A nanobody against a C-C motif chemokine 17-like protein

The target is a C-C motif chemokine 17-like protein from Unidentata, possibly a single domain of it, with this sequence: MASLKTTLLMALILAVFYQQIEATCVTCPKECCFDVKKGLPIPRRNLDFYYKTSSECHLKAVVLVNKKGIPICANPQMSWVKKAMTVLPHKMNSS

The binder is a nanobody of 120 residues, which starts as: QVQLQESGGGLVQPGGSLRLSCAASGSFLFIIRTGWYRQAPGKQREQVATISSSGYTEYADSVKGRFTISRDNAKNTVYLQMNSLKPEDTAVYYCNALYVTRSGRRENSWGQGTQVTVSS

Folding the sequences together gives this model.
């Protein structure tokens, strides 16, 4: 039988480990981008606006929202994404 | 967090009309898309109608031509006009909003639901 001290130590280790998993943003929550769009650029006429992901997100992406209201994660270093951001509204503080 | 409040449900005869409202309140940066979903007893929840921030709408085939979704941005309220109601439209109707939080995270919120009953 495990002693009470051994059982308490294992519980503390599991709690610390669980907290460490939650503190890291290796695989950010679904509300953050996990990946960015690959393939051909999206025509700007199909896009509505963009916003930047939370500073808490590991992947520093921009979200392009199309006219159907579908969010699309994009790499802000790509030339087509930079061009889109110059013509689309940037939503930072809508009320 | 966004809170959604549905209203406008009730009992109506076949062929009748109802207008559902979904008012959004609470803390958010902006709403991306709002929609209506329904769940009848013993069935899975299904999408009924959605409207995006650009005004693009989508409808389930079973309600096309009878239901109209619309938005009043000043009131942060979305409406579902339901005409030519049928007994098979009987369900709890839920509002859902996809929005961005003040911290920039994307989240969904659901209302509590409003009952629509179509019977003679």
């Amino acid at each position: 039988m495990a002693s009470l001290k051994t059982t308490l130590l294992m519980a503390l280790i599991l709690a610390v480990f669980y907290q460490q998993i939650e503190a890291t943003c290796v695989t950010c929550p679904k509300e953050c981008c996990f990946d960015v769009k690959k393939g051909l650029p999206i025509p700007r006429r199909n896009l509505d606006f963009y916003y930047k992901t939370s500073s808490e997100c590991h992947l520093k992406a921009v979200v392009l929202v199309n006219k159907k209201g579908i969010p699309i994660c994009a790499n802000p270093q790509m030339s087509w994404v930079k061009k889109a951001m110059t013509v689309l509204p940037h939503k930072m503080n809508s009320s | 967090q966004v809170q959604l409040q549905e209203s406008g449900g009730g009992l109506v005869q076949p062929g009748g009309s109802l207008r559902l409202s979904c008012a959004a309140s609470g803390s958010f940066l902006f709403i991306i898309r709002t929609g209506w979903y329904r769940q009848a007893p013993g069935k899975q929840r299904e999408q009924v109608a959605t409207i995006s921030s650009s005004g693009y709408t989508e409808y389930a085939d079973s309600v096309k031509g009878r239901f109209t979704i619309s938005r009043d941005n000043a009131k942060n309220t979305v409406y579902l006009q339901m005409n030519s109601l049928k007994p098979e439209d009987t369900a709890v109707y839920y509002c859902n909003a996809l929005y961005v939080t003040r911290s920039g995270r994307r989240e969904n919120s659901w209302g509590q639901g409003t009952q629509v009953t179509v019977s003679s």

The site combines strand residues of the target, including Asp48, Phe49, Tyr51, Gly69 and Pro71, with loops bearing Cys28 to Glu31, Ser54, Lys67, Lys68, Lys91 and Met92. The binder's CDR1 lies over Phe49 and Gly69, its CDR2 meets Asp48 and the lysines beside Gly69, and its CDR3 reaches Glu31, Tyr51 and Pro71. Numbering is sequential along each chain and follows no antibody scheme. All structures and outcomes here come from a model, and are plausible predictions that no measurement has checked.

The first trial pairs F30E in CDR1 with S52D in CDR2. The binder's Phe30 rests against the target's Phe49, Tyr51 and Lys91, while its Ser52 touches Lys68 and hydrogen-bonds to the backbone of Lys67. Predicted binding is sharply reduced, and the starting design remains the running best. The variant has no reliable pose. A carboxylate probably suits the aromatic patch poorly despite the nearby lysine, though either swap could be responsible.

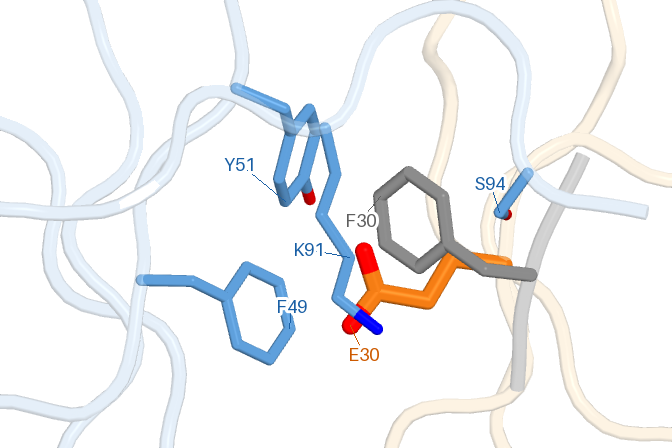
F30E overlaid on the earlier pose near target Phe49, Tyr51 and Lys91, with the old side chain gray, the new one orange and target residues blue. Each close-up shows one of several predicted models, with close polar atoms joined by dashes; the discussion ignores those that don't recur across predictions.

Next come T101D and R105K, both in CDR3. Thr101 has no lasting contact, whereas Arg105 forms salt bridges with the target's Glu31 and Glu56. The pair is predicted to boost binding and enters the running best. Asp101 stays clear of the target, and Lys105 only grazes Glu31. The binder's Ser54 now packs against Asp48, and its Arg106 gives up a hydrogen bond to the Lys30 backbone. These contacts do not explain the gain, but they suggest that the salt bridges from position 105 are dispensable.

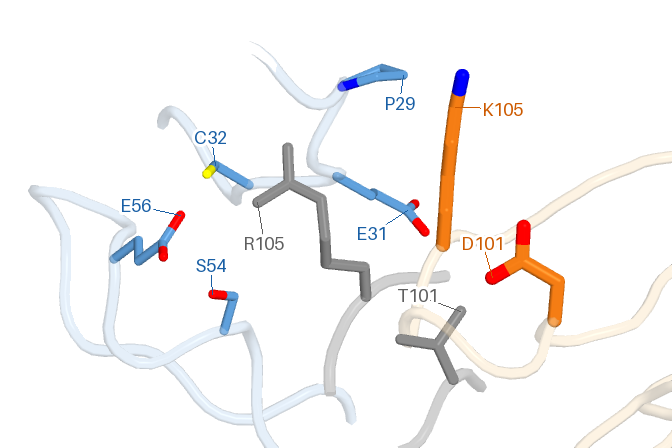
R105K and T101D with target Pro29, Glu31 and Glu56.

The following trial combines S52A, S103D and R106Q. Ser52 holds the Lys67 backbone, the binder's Ser103 has no steady partner, and Arg106 packs on Pro71, pairs with Glu31 and hydrogen-bonds to Tyr51. Predicted binding is essentially unchanged, so none is kept. Ala52 loses the hydrogen bond but still touches Lys68, Asp103 brushes the target's Ser54, and the binder's Ser54 no longer packs on Asp48. Gln106 retains Tyr51 and Pro71, so a long polar side chain can apparently serve here without a charge.

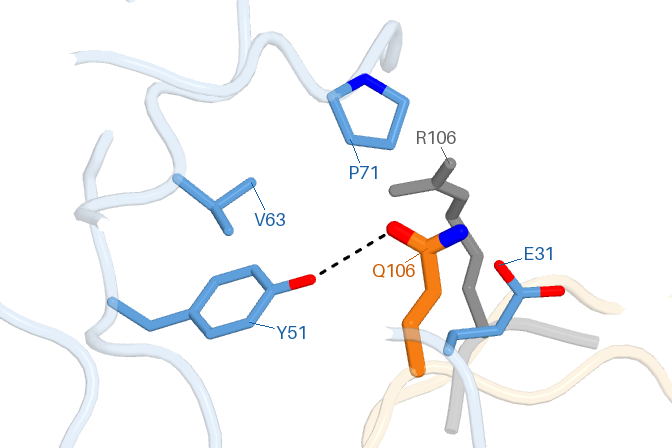
R106Q with target Glu31, Tyr51 and Pro71.

S52A is then tried with K105R, replacing the serine bonded to Lys67 and the lysine that grazes Glu31. The modelled interaction stays about as strong, and the running best stands. Ala52 again touches Lys68, and Arg105 lies along the target's Pro29 and Lys30 without recovering its salt bridges. The hydroxyl at position 52 seems to add little.

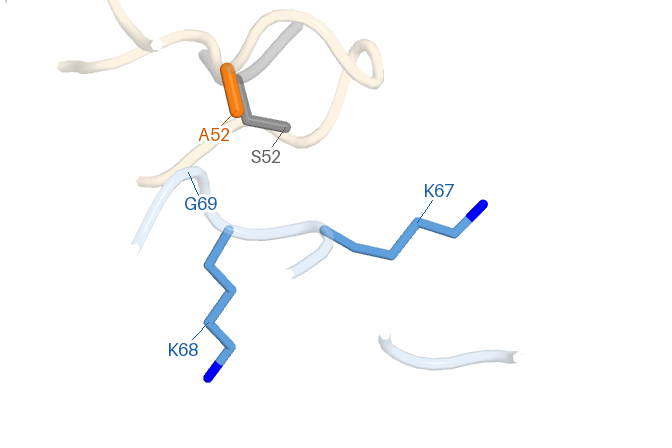
S52A with target Lys67, Lys68 and Gly69.

Another trial joins K105R to R106F, changing both the light contact with Glu31 and the arginine that spans Glu31, Tyr51 and Pro71. The calculation strongly disfavors the pair, which is dropped. No dependable pose emerges. Since Arg105 is tolerated in the previous trial, suspicion falls on Phe106, whose rigid ring offers none of the hydrogen bonding of arginine or glutamine.

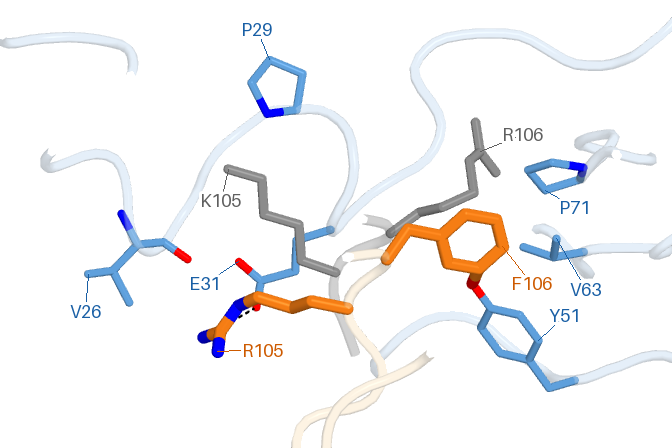
R106F and K105R with target Pro29, Glu31, Tyr51 and Pro71.

S52F, S54A and R106L follow. Besides the serine next to Lys68 and the arginine over Pro71, they replace the binder's Ser54, which sits between the target's Asp48 and Lys67 and hydrogen-bonds to both. The modelled interaction gets much weaker, and the swaps are discarded. The model cannot place this variant with confidence. Three polar side chains become nonpolar at once, so lost hydrogen bonds and crowding at position 52 are both possible causes.

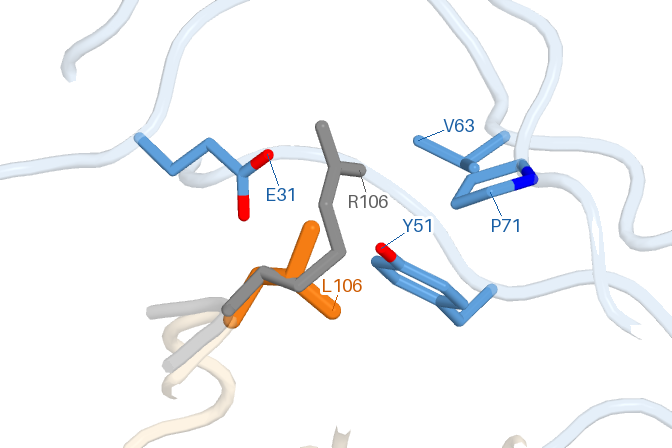
R106L overlaid on the earlier pose near target Glu31, Tyr51 and Pro71.

The next trial makes one swap in each CDR: I32P, S54H and L98I. Ile32 covers the target's Gly69, Ser54 links Asp48 to Lys67, and Leu98 touches Pro71. Predicted binding falls steeply, leaving the running best as it is. With the pose uncertain, the reasons are conjecture: proline may distort CDR1, and histidine may be too large for the serine's place.

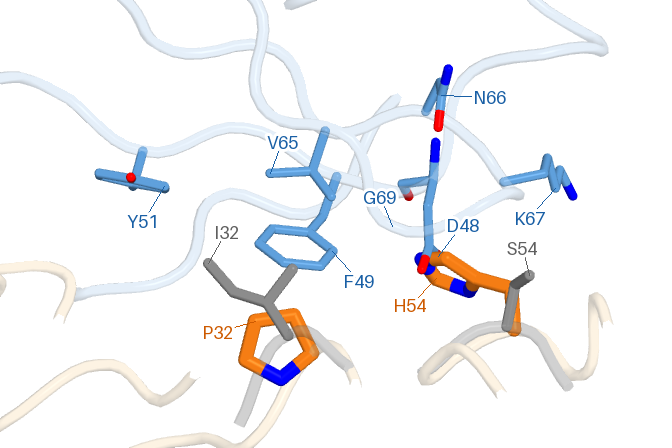
S54H and I32P overlaid on the earlier pose near target Asp48, Lys67 and Gly69.

I32V and S53F alter the isoleucine over Gly69 and the CDR2 serine that hydrogen-bonds to Asp48. The calculation finds little difference, and neither is retained. The pose shifts, however. Val32 touches Phe49 as well as Gly69, while Phe53 packs on Phe49 and Lys91 and bonds to Asp48 through its backbone. The binder's Ser52 and Ser54 gain hydrogen bonds to Asp48, and its Glu58 pairs with Lys68. In exchange, its Arg33 releases the Gly69 backbone and Ser52 leaves Lys67 and Lys68. The gains and losses appear to cancel.

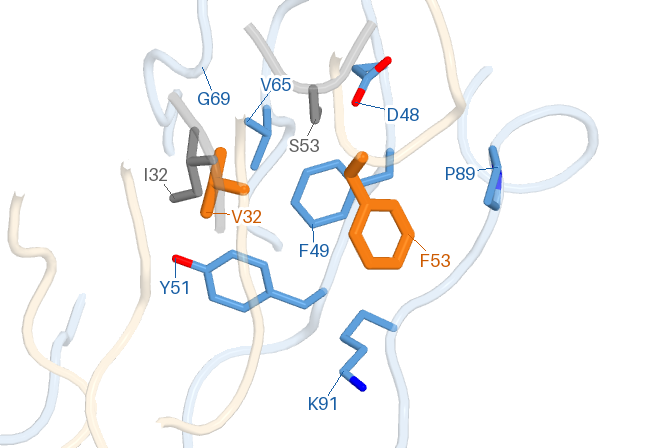
I32V and S53F with target Asp48, Phe49, Gly69 and Lys91.

L29A, K105R and E107I then change three residues at the margin. Leu29 just reaches the target's Met92, Lys105 grazes Glu31, and Glu107 has no stable contact. Predicted binding is improved, and all three join the running best. Ala29 touches the target's Asn93 and Arg105 rests on Pro29, while Ile107 has no steady partner in this pose. Removing a glutamate from a loop near the target's Glu31 may ease repulsion, but no swap can be credited alone.

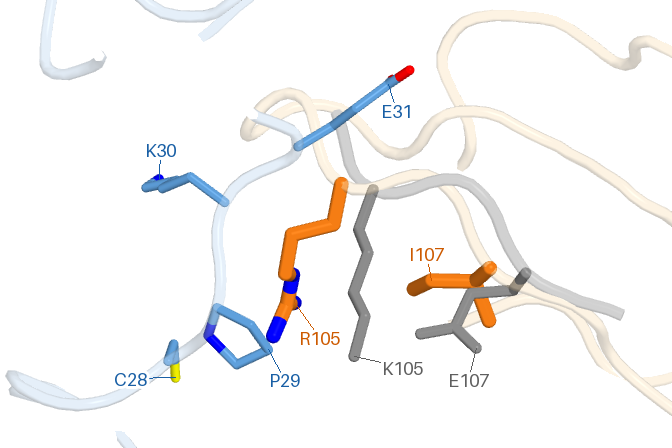
K105R and E107I with target Cys28, Pro29, Lys30 and Glu31.

S54D and R105Q replace the serine between Asp48 and Lys67 and the arginine on Pro29. They are predicted to diminish binding greatly and are set aside. The variant finds no convincing pose. An aspartate at position 54 would face the target's Asp48, making charge repulsion a likely contributor, although Gln105 may share the blame.

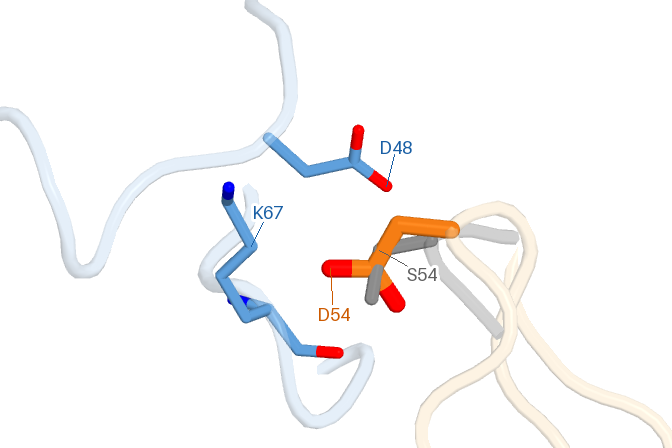
S54D overlaid on the earlier pose near target Asp48 and Lys67.

The opposite charge arrives with S54R, accompanied by F30I and R106K. The old residues contact Asp48 and Lys67, the aromatic patch, and Glu31, Tyr51 and Pro71, respectively. This set is heavily disfavored by the calculation and goes no further. Its placement is unresolved. Arginine could in principle pair with Asp48, but may not fit where serine does, and the other swaps disturb two more well-connected positions.

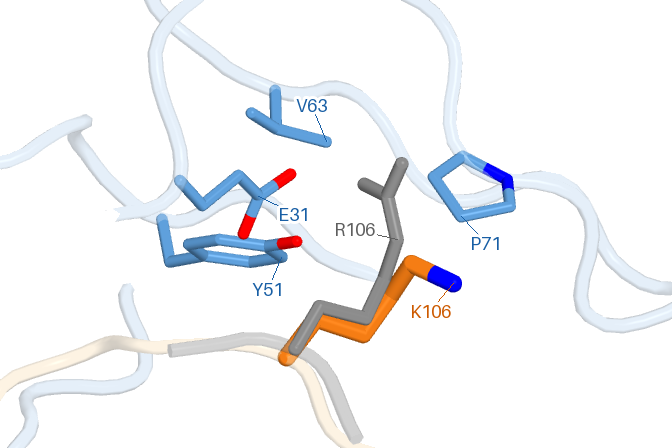
R106K overlaid on the earlier pose near target Glu31, Tyr51 and Pro71.

I32W and S54N enlarge the side chain over Gly69 and the one beside Asp48. The modelled interaction becomes far weaker, so the running best holds. There is no trustworthy pose to inspect. Tryptophan may be too bulky where isoleucine and valine fit, and asparagine, although polar, may not reproduce the serine's short hydrogen-bonding reach.

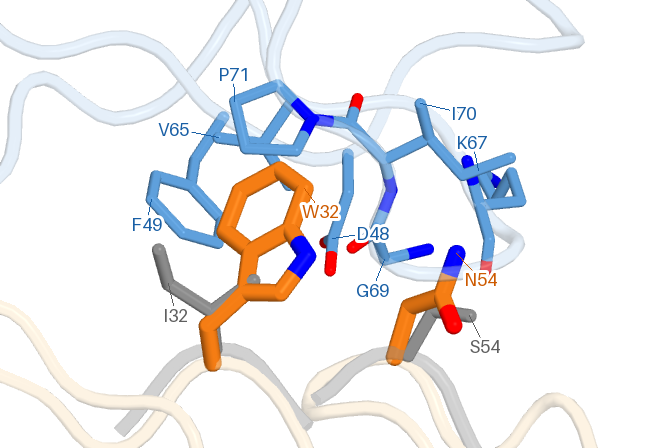
I32W and S54N overlaid on the earlier pose near target Asp48, Lys67 and Gly69.

S52A returns, now with G104L. Ser52 bonds to the Lys67 backbone, and Gly104 in CDR3 makes only faint contact with the target's Glu31 and Asn93. The calculation favors the pair, and both are carried forward. Ala52 keeps its contact with Lys68. Leu104 packs against the target's Ser54 and forms a backbone-to-backbone hydrogen bond with Glu31, while Arg106 loses its bond to Tyr51. Because both earlier trials containing S52A are neutral, leucine is the likelier source of the gain, perhaps by adding surface and steadying the loop, though it is not tested alone.

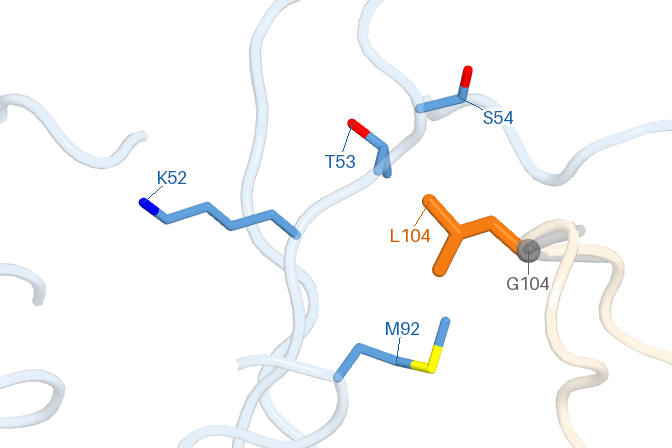
G104L with target Lys52, Thr53, Ser54 and Met92, the old binder overlaid on the new pose.

A29F and F30L move the aromatic ring one place along CDR1. Beforehand, Ala29 skims Met92 and Phe30 contacts Phe49, Tyr51 and Lys91. Predicted binding is greatly reduced, and the pair is rejected. Phe29 reaches Tyr51, Lys91, Met92 and Asn93, while Leu30 keeps Phe49 and Lys91 but misses Tyr51. Broader contact from position 29 apparently cannot replace a ring seated at position 30.

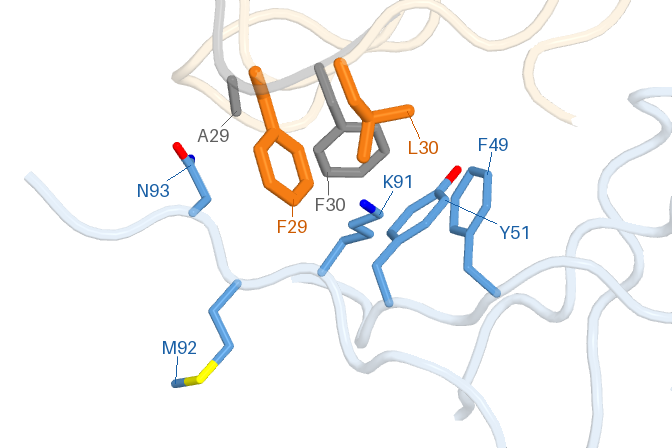
F30L and A29F with target Phe49, Tyr51, Lys91 and Met92.

F30Y, L104H and R106S change the ring on the aromatic patch, the leucine against the target's Ser54, and the arginine on Glu31 and Pro71. The modelled interaction weakens markedly, and none is adopted. Tyr30 misses Tyr51, His104 touches Met92 but loses the backbone bond to Glu31, and Ser106 makes only glancing contacts. The binder's Leu98 gains Pro71, but its Ser54 lets go of Asp48 and its Ser103 of Lys30. The loss probably reflects loosening across all three loops.

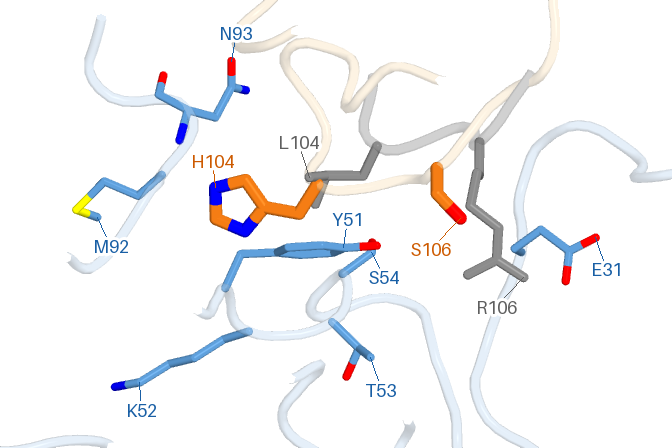
L104H and R106S with target Glu31, Tyr51, Ser54 and Met92.

Y56K and I107L replace the CDR2 tyrosine lying against the target's Lys68 and the isoleucine that by now touches Cys28. They are predicted to diminish binding severely and are not kept. No pose is well supported. Placing a lysine against Lys68 would trade ring packing for repulsion, which seems a likelier cause than the mild change to leucine.

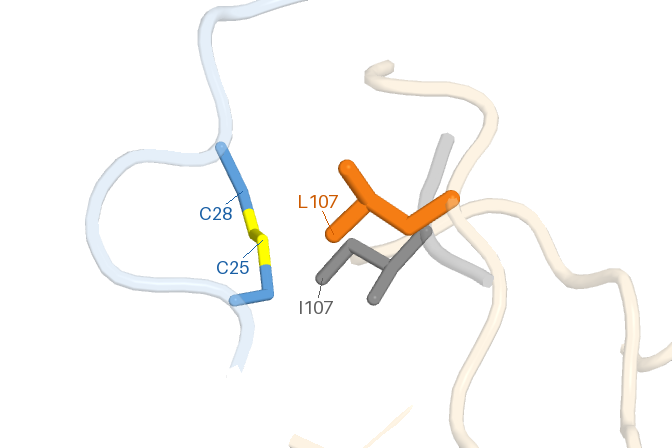
I107L overlaid on the earlier pose near target Cys25 and Cys28.

The overall best design carries L29A, S52A, T101D, G104L and E107I, with position 105 back at arginine. Its predicted binding is much improved over the start, and its modelled interface is moderately confident. Its sequence is: QVQLQESGGGLVQPGGSLRLSCAASGSFAFIIRTGWYRQAPGKQREQVATIASSGYTEYADSVKGRFTISRDNAKNTVYLQMNSLKPEDTAVYYCNALYVDRSLRRINSWGQGTQVTVSS

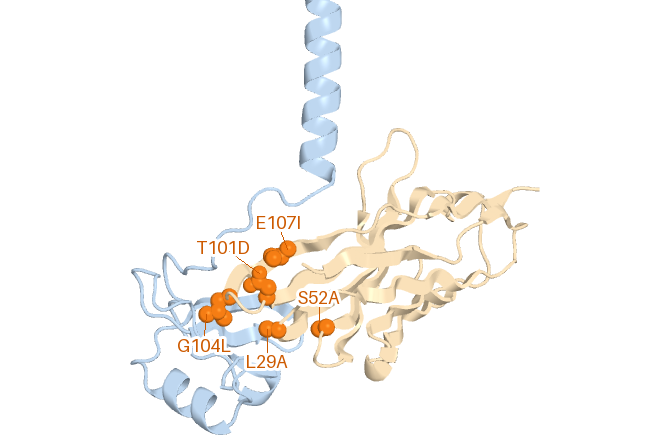
The final complex, with the target pale blue, the binder pale orange and the side chains that differ from the start as orange spheres.

Against this target, the predictions favor a binder with phenylalanine at position 30 on the target's Phe49, Tyr51 and Lys91, and a modest branched side chain at 32 over Gly69, whose backbone also binds Arg33. In CDR2 they favor serine at 54 between Asp48 and Lys67, a small residue at 52, and tyrosine at 56 against Lys68. Every variant that replaces the binder's Phe30 or Ser54 fares much worse, though always with other swaps present.

In CDR3, the predictions favor Val100 on Tyr51, leucine at 104 with its backbone bonded to Glu31, and a long polar residue at 106 over Pro71, with arginine retained and glutamine tolerated. Arg105 and Ile107 pack along the target's Cys28 to Lys30 loop. The calculations suggest avoiding like charges opposite Asp48 and Lys68, proline or great bulk at 32, and nonpolar or short side chains at 106, and they do not reward added salt bridges or contacts that come at the expense of the existing fit.